The target is ComFB, a competence protein from Bacillota; the sequence below may be one domain of it. The binder faces a mostly helical surface where small alanines (Ala68, Ala72, Ala76) lie among Tyr75, Thr79 and Met83. Around them are acidic Glu21, Asp73 and Glu80 and basic Lys25 and Arg46, with Leu47 and Pro48 in a loop nearby.

Target sequence: MARQIVLKNYMENCVWELLDEVLAKDPDACRCEICRHDIAALALNRLPPRYVVRDEGAVYTKLCMLEAQYRADIYAALTEALMQVKANPRH

The binder is a nanobody, a single antibody domain with three binding loops, CDR1 to CDR3. Residues are numbered straight along each chain.

Starting design: QVQLQESGGGLVQPGGSLRLSCAASGRKSVYPNTSWFRQAPGKEREFVAVAIASFSFVFYADSVQGRFTVSRDDAKNTVYLQMNSLKPEDTAVYYCAITMGYDPGHLKRYWGQGTQVTVSS

The predicted pose of the binder on its target:
Amino acid sequence: MARQIVLKNYMENCVWELLDEVLAKDPDACRCEICRHDIAALALNRLPPRYVVRDEGAVYTKLCMLEAQYRADIYAALTEALMQVKANPRH
Amino acid sequence: QVQLQESGGGLVQPGGSLRLSCAASGRKSVYPNTSWFRQAPGKEREFVAVAIASFSFVFYADSVQGRFTVSRDDAKNTVYLQMNSLKPEDTAVYYCAITMGYDPGHLKRYWGQGTQVTVSS
Repeated sequence: MARQIVLKNYMENCVWELLDEVLAKDPDACRCEICRHDIAALALNRLPPRYVVRDEGAVYTKLCMLEAQYRADIYAALTEALMQVKANPRH
Repeated sequence: QVQLQESGGGLVQPGGSLRLSCAASGRKSVYPNTSWFRQAPGKEREFVAVAIASFSFVFYADSVQGRFTVSRDDAKNTVYLQMNSLKPEDTAVYYCAITMGYDPGHLKRYWGQGTQVTVSS
């Protein structure tokens, strides 16, 4: 079986991992798939990418493995994206 | 230019409390995003807390949730980290940081010089 190598932006994993924690801080936030994807996209466009090369079959036990300062940046980007989507929802 | 200075560190017994301060100079306005980090000797820097949107949203590391609280005093242009129920594992140099300007791909962060917290009998 041939090994497959994938190029992956780990910032996507981190954004999805922390999104529900950010949404939990705002009981009035919409949690539909449209709003969730709008928030994630806005946050990702504000964050530096973290592309990595990994074996396709690699198992990750903790998806957001970035340095501590990035965790603060991800919370900020998601929170600001949440506020923007709340002001102009597509649904 | 923003300059940050932490203060309020010191030696405290386990179970004790300390309040750290982070004062900014060069600006009078409220900080948009303020964060706290810590670094113990021989370890990597660790996320402690972040306050976002003028403290409308605050997130804590699991290791400090329920024991540490972030607050601010706008009149003094100062951010606080109240640390309760301190443990020896909390021993570290504590740093405050502010993050400004969300250009895509370019986050600007300013660090203070740090204040030592030592929790020991």

Structures and outcomes alike are computed: a model predicts each interface and scores it, and nothing here is measured. Each variant is built on the best design so far, and its changes are kept only if it ranks higher.

What happens when serine 35 changes to isoleucine, phenylalanine 57 to leucine and phenylalanine 59 to glycine? Ser35, in CDR1, only grazes the target's Ala72. Both phenylalanines are in CDR2: Phe57 rests on Lys25 and Thr79, Phe59 on Glu21, Val22, Lys25 and Tyr75.

Prediction: the variant ranks far lower, so the starting design remains the best so far. The model cannot place this binder with confidence, which leaves no new contacts to read. One likely factor is lost bulk, since glycine has no side chain to replace Phe59.

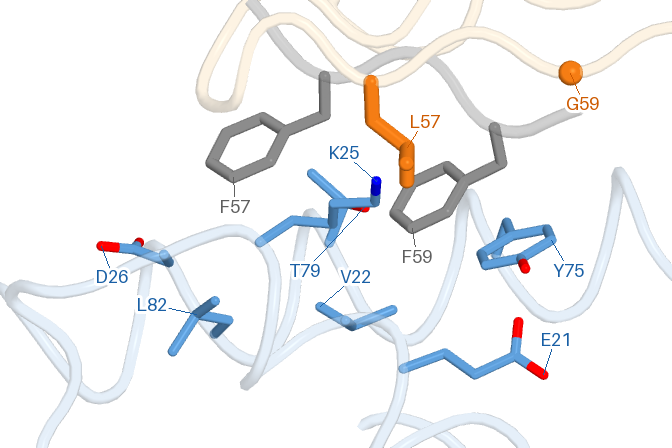
Phenylalanine 57 to leucine and phenylalanine 59 to glycine, near the target's Lys25, Tyr75 and Thr79, with old side chains gray, new ones orange and target residues blue. These views use one predicted model apiece and draw its polar contacts as dashes; some don't hold up in repeat predictions, and the text doesn't count them.

Can the starting design take alanine 53 to threonine, phenylalanine 59 to leucine and threonine 99 to arginine? Ala53, in CDR2, sits against Met83 of the target, and Phe59 covers its four-residue patch. Thr99, in CDR3, lightly meets Asp73.

Prediction: these changes are damaging, by a large margin, and are dropped. Leu59 keeps Lys25 and Tyr75 but loses Glu21 and Val22, while Thr53 and Arg99 hold nothing steadily. Leucine is smaller than phenylalanine and not aromatic, which may explain part of the loss.

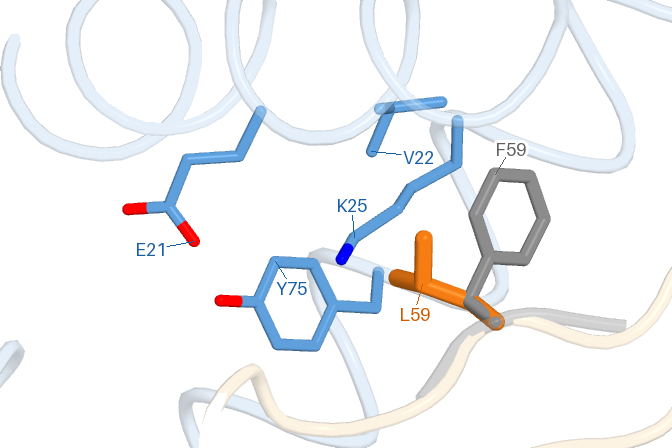
Phenylalanine 59 to leucine, near the target's Glu21, Val22, Lys25 and Tyr75, with the old binder laid onto the new pose.

What if asparagine 33 becomes leucine, phenylalanine 59 leucine and aspartate 103 glycine? Asn33, in CDR1, hydrogen-bonds to the target's Glu80. Phe59 is as before, and Asp103, in CDR3, lies close to Arg46 with little contact.

Prediction: binding is far weaker, and the best design so far does not change. No reliable placement emerges, so the contacts cannot say which change matters. The smaller side chain at 59 may again contribute.

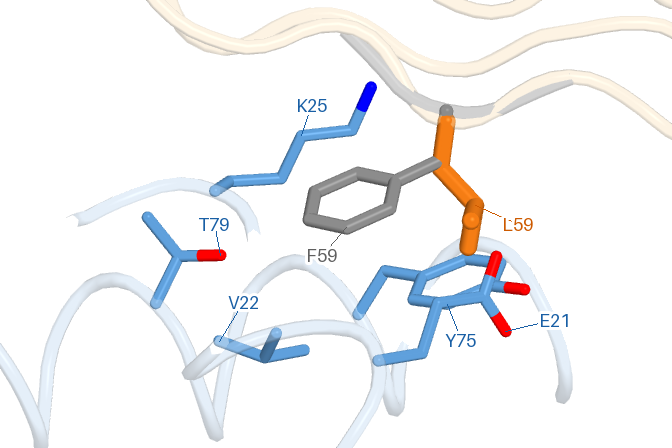
Phenylalanine 59 to leucine, near the target's Glu21, Lys25 and Tyr75, with the variant laid onto the earlier design's pose.

How does the design respond to serine 35 to asparagine, threonine 99 to histidine and leucine 107 to isoleucine? Ser35 and Thr99 make only light contact, with Ala72 and Asp73. Leu107, in CDR3, rests on the target's Pro48 and Asp73.

Prediction: the variant is inferior by the score, and the starting design stays in front. Ile107 keeps Asp73 but lets go of Pro48, and the neighboring Arg109 loses its contacts with Gln69. Those losses may account for the drop, though which change causes them is unclear.

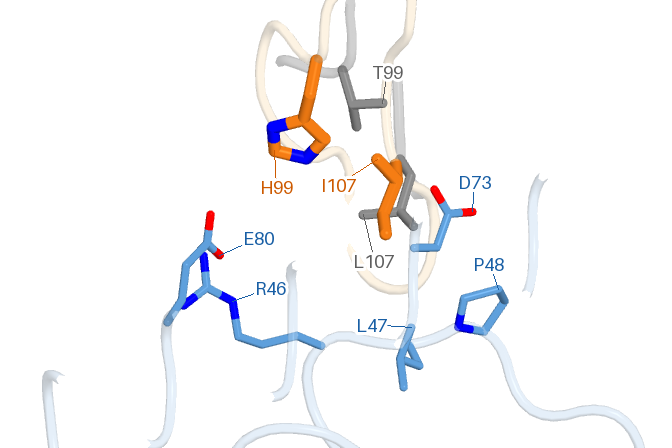
Leucine 107 to isoleucine and threonine 99 to histidine, near the target's Pro48, Asp73 and Glu80.

Do asparagine 33 to serine, tyrosine 102 to arginine and arginine 109 to histidine help or hurt? Asn33 hydrogen-bonds to Glu80, which Tyr102 of CDR3 also touches. Arg109, in CDR3 too, forms a salt bridge with the target's Asp73 and hydrogen-bonds to the backbone of Gln69.

Prediction: the changes are tolerated, ranking about level, so they are not carried forward. Ser33 grazes Ala76, and Arg102 comes near Arg46, a like charge. His109 hydrogen-bonds with Gln69 and still touches Asp73; being polar and aromatic, it may stand in for much of what arginine did.

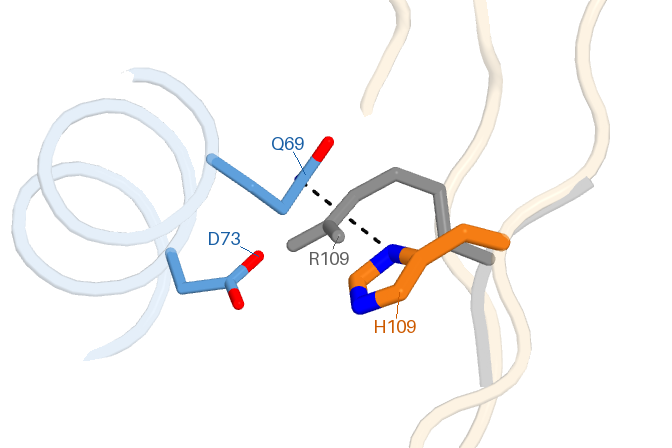
Arginine 109 to histidine, near the target's Gln69 and Asp73.

Would more greasy surface serve: serine 35 to isoleucine, tyrosine 102 to phenylalanine and proline 104 to leucine? Ser35 skims Ala72, Tyr102 rests on Glu80, and Pro104, in CDR3, is merely near the target's Asn45.

Prediction: the variant ranks worse, and its changes are dropped. Ile35 now presses on Ala72, Phe102 trades Glu80 for Ala76, and Leu104 reaches Pro48 and Asp73. Arg109 loses its hydrogen bond to Gln69, but on balance the contacts do not explain the result.

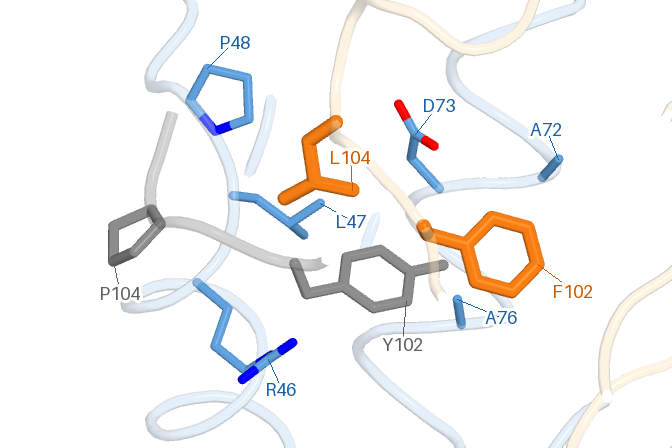
Tyrosine 102 to phenylalanine and proline 104 to leucine, near the target's Pro48, Asp73 and Ala76, with the old binder laid onto the new pose.

What follows from isoleucine 52 to valine, phenylalanine 57 to tyrosine and phenylalanine 59 to leucine, all in CDR2? Ile52 sits on the target's Tyr75, Ala76 and Thr79; Phe57 and Phe59 share Lys25.

Prediction: far weaker binding, leaving the starting design as the best so far. Val52 gives up Tyr75 and gains Glu80, Tyr57 keeps only Thr79, and Leu59 loses Glu21. Val58 also loses its backbone hydrogen bond to Lys25, so a looser hold around that lysine may be part of the cause.

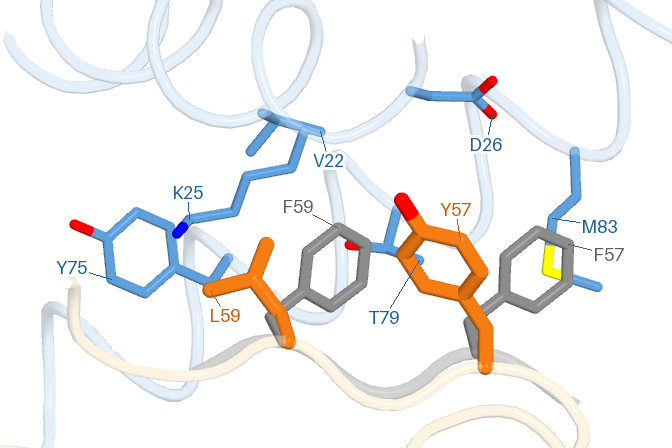
Phenylalanine 59 to leucine and phenylalanine 57 to tyrosine, near the target's Val22, Lys25 and Thr79, with the old binder laid onto the new pose.

Can phenylalanine 59 become valine while tyrosine 102 becomes arginine and leucine 107 histidine? Phe59 covers Glu21, Val22, Lys25 and Tyr75, Tyr102 meets Glu80, and Leu107 lies on the target's Pro48 and Asp73.

Prediction: the variant ranks far worse and is set aside, with no dependable pose to examine. Arg102 also appears in a variant that ranked level, so suspicion falls more on the other two changes. Valine is much smaller than phenylalanine and may leave the patch poorly covered.

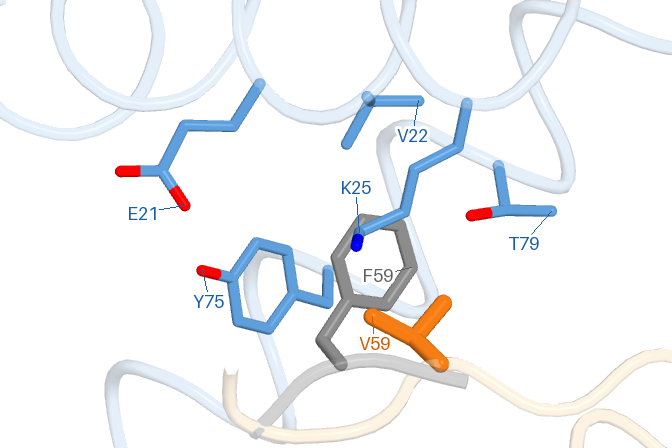
Phenylalanine 59 to valine, near the target's Glu21, Lys25 and Tyr75.

What do valine 50 to arginine, tyrosine 102 to serine and proline 104 to lysine do? Val50, in CDR2, nestles against the target's Ala72 and Tyr75. Tyr102 touches Glu80, and Pro104 scarcely reaches Asn45.

Prediction: strongly damaging, so nothing is kept. The model finds no settled pose. A long, charged arginine probably suits the space beside Ala72 and Tyr75 poorly, though the other changes may share the blame.

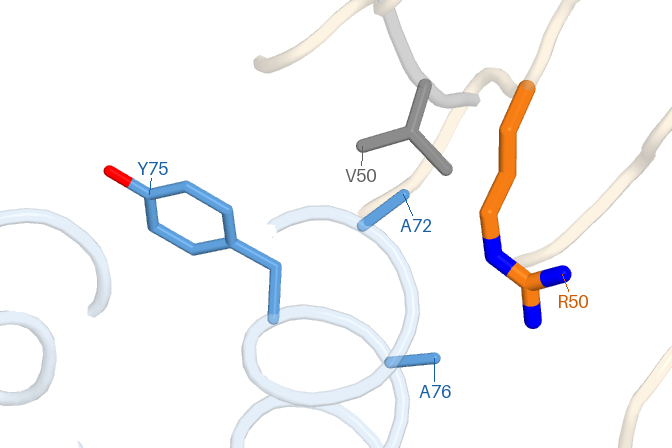
Valine 50 to arginine, near the target's Ala72, Tyr75 and Ala76.

Is there a gain in proline 104 to aspartate, glycine 105 to tyrosine and arginine 109 to tyrosine, all in CDR3? Pro104 and Gly105 lie loosely beside Asn45 and the Leu47-Pro48 loop, while Arg109 holds the target's Gln69 and Asp73.

Prediction: no clear difference, so the starting design is retained. Tyr105 settles on Pro48, and Asp104 has no lasting contact. Tyr109 still touches Gln69 and hydrogen-bonds with Asp73, which may offset the missing salt bridge.

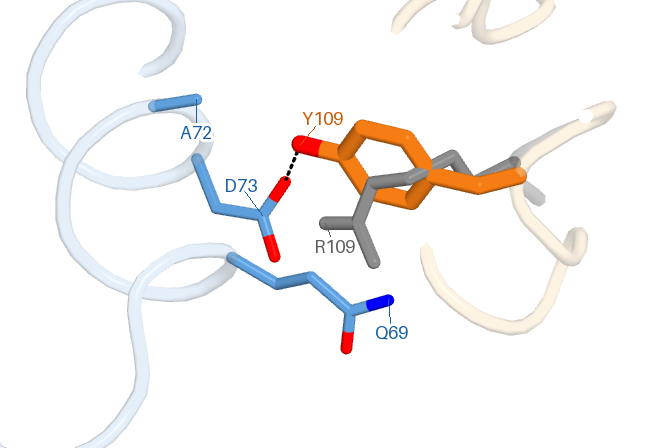
Arginine 109 to tyrosine, near the target's Gln69, Ala72 and Asp73.

How much is lost or gained with asparagine 33 to glycine, isoleucine 52 to valine and leucine 107 to lysine? Asn33 hydrogen-bonds to Glu80, Ile52 rests on Tyr75, Ala76 and Thr79, and Leu107 on Pro48 and Asp73 of the target.

Prediction: again about level, and the changes are not adopted. Gly33 and Lys107 have no steady partner, while Val52 keeps Ala76 and Thr79. His106 newly rests on Pro48, which may compensate a little, but the contacts do not fully explain so even a result.

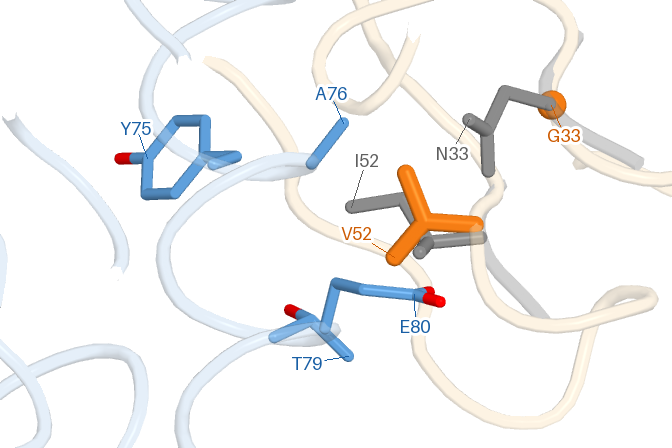
Isoleucine 52 to valine and asparagine 33 to glycine, near the target's Ala76, Thr79 and Glu80.

What if phenylalanine 57 becomes glycine, phenylalanine 59 tyrosine and arginine 109 asparagine? Phe57 contacts Lys25 and Thr79, Phe59 its usual patch, and Arg109 the target's Gln69 and Asp73.

Prediction: the variant ranks lower, and the best design so far stands. Tyr59 keeps all four of Phe59's partners, so the loss more likely comes from elsewhere. Gly57 touches nothing steadily, and Asn109, shorter and uncharged, only brushes Asp73.

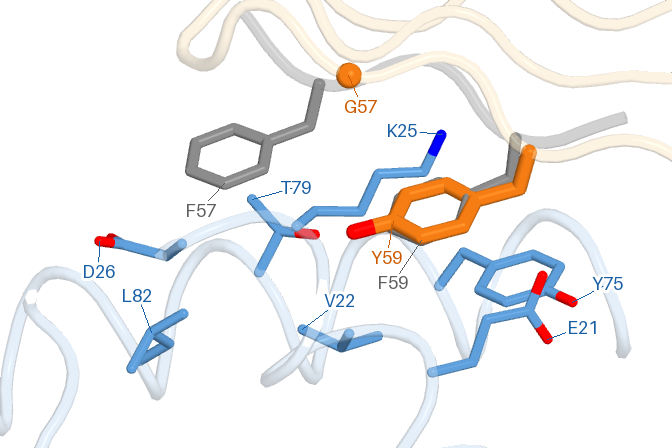
Phenylalanine 59 to tyrosine and phenylalanine 57 to glycine, near the target's Glu21, Lys25 and Tyr75.

Does the design accept asparagine 33 to serine, phenylalanine 57 to leucine and arginine 109 to isoleucine? The old residues reach Glu80, then Lys25 and Thr79, then Gln69 and Asp73 on the target.

Prediction: weaker binding, so these changes go no further. Ser33 and Leu57 make only light contact, and Ile109 keeps Gln69 but not Asp73. An uncharged isoleucine cannot form arginine's salt bridge, a plausible part of the cost. Phe55 gains Thr79, Glu80 and Met83, evidently without making up the difference.

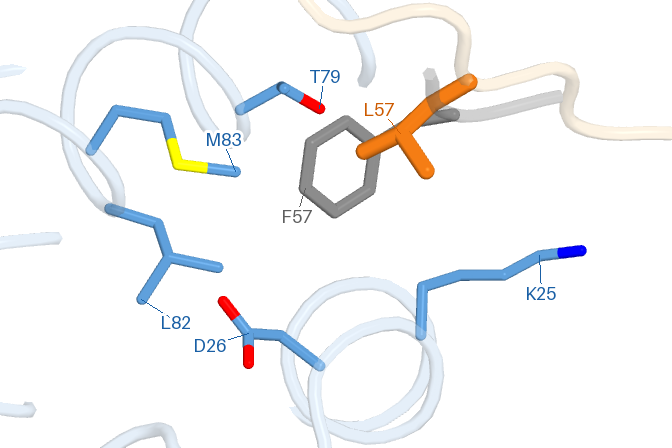
Phenylalanine 57 to leucine, near the target's Lys25, Thr79 and Met83.

What comes of isoleucine 52 to valine, phenylalanine 57 to methionine and glycine 101 to arginine? Ile52 and Phe57 hold their CDR2 contacts with the target's Tyr75, Ala76, Thr79 and Lys25, whereas Gly101, in CDR3, has no steady contact.

Prediction: the variant ranks higher and becomes the best design so far, with all three changes carried forward. Met57 keeps Lys25 and Thr79 and adds Met83. Arg101 forms a salt bridge with Glu80 and hydrogen-bonds to the backbone of Arg46, despite the like charge there. The new charge pairing is a likely contributor, though no variant isolates it.

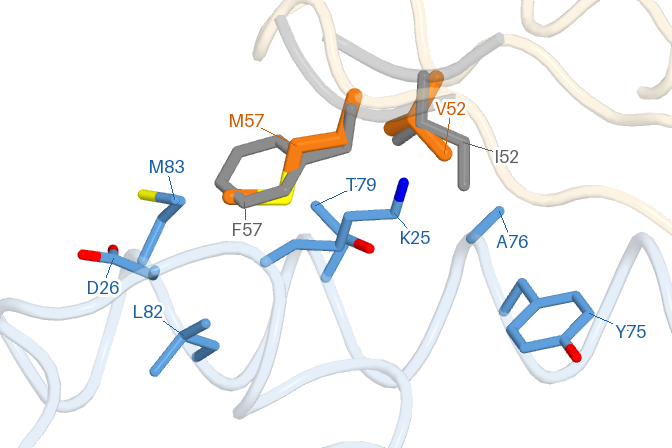
Phenylalanine 57 to methionine and isoleucine 52 to valine, near the target's Lys25, Thr79 and Met83.

Starting from that design, what do proline 32 to isoleucine, asparagine 33 to histidine and phenylalanine 55 to glycine do? Pro32, in CDR1, has no steady contact. Asn33 now sits against Ala76, and Phe55, in CDR2, against the target's Thr79, Glu80 and Met83.

Prediction: advantageous, so this variant is the new best design so far and keeps all three changes. His33 rests on Ala72 and Ala76 and hydrogen-bonds with Asp73, while Ile32 and Gly55 make only light contact. Histidine's mix of ring and polar groups may suit this spot, where alanines adjoin an acid.

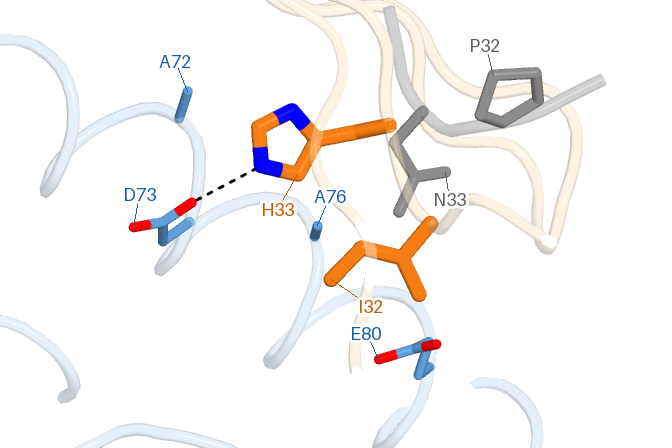
Asparagine 33 to histidine and proline 32 to isoleucine, near the target's Ala72, Asp73 and Ala76.

Can this design also take serine 35 to asparagine, proline 104 to leucine and glycine 105 to aspartate? Ser35 and Pro104 make slight contact with Ala72 and Asn45, and Gly105 lies lightly along the target's Asn45 to Pro48.

Prediction: the variant is inferior, and its changes are dropped. Asn35 rests more fully on Ala72, but Leu104 and Asp105 find no lasting partner. Arg101 loses its packing on Arg46, Leu107 loses Pro48 and Trp111 loses Gln69, so a weaker grip by CDR3 and its neighbor may be the reason.

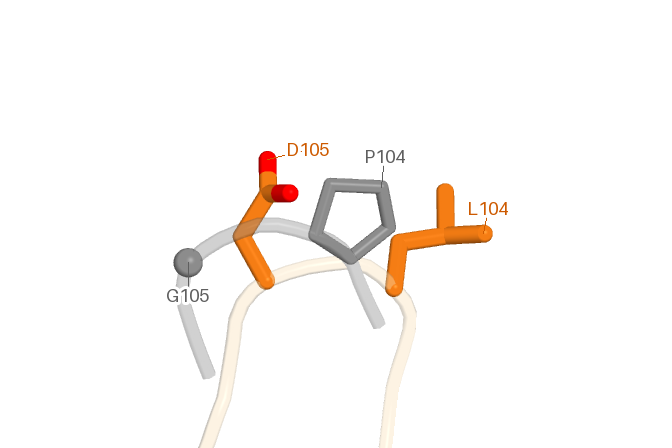
Glycine 105 to aspartate and proline 104 to leucine, with the old binder laid onto the new pose and no target residue close enough to be drawn.

The best design overall therefore carries six changes: proline 32 to isoleucine, asparagine 33 to histidine, isoleucine 52 to valine, phenylalanine 55 to glycine, phenylalanine 57 to methionine and glycine 101 to arginine. It is predicted to rank far higher than the starting design.

Final design: QVQLQESGGGLVQPGGSLRLSCAASGRKSVYIHTSWFRQAPGKEREFVAVAVASGSMVFYADSVQGRFTVSRDDAKNTVYLQMNSLKPEDTAVYYCAITMRYDPGHLKRYWGQGTQVTVSS

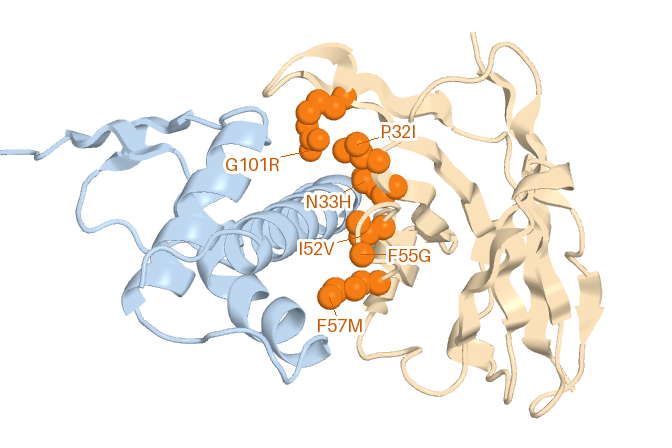
The whole final complex, target pale blue and binder pale orange, with the side chains that differ from the start as orange spheres.

What does this target want from a binder? The predictions favor a large aromatic at 59, over Val22, Lys25 and Tyr75: glycine, valine and leucine there all appear in variants that rank far lower, though never alone. Tyrosine keeps the contacts, but its variant also ranks lower. Beside it, position 50 seems to want a small apolar side chain, and arginine looks like one to avoid. Valine serves at 52, and methionine at 57 fares better than leucine, tyrosine or glycine, always in company with other changes.

Toward the acidic residues, the predictions favor arginine at 101 for Glu80 and histidine at 33 for Asp73 and the alanines. At 109, arginine, histidine or tyrosine can hold Gln69 and Asp73, while asparagine and isoleucine come with lower ranks. Serine 35 is best left alone, since every variant that changes it ranks lower. Leucine at 104 also looks unhelpful. Position 107 is less certain: leucine makes good contacts, yet lysine appears in a variant that ranks level.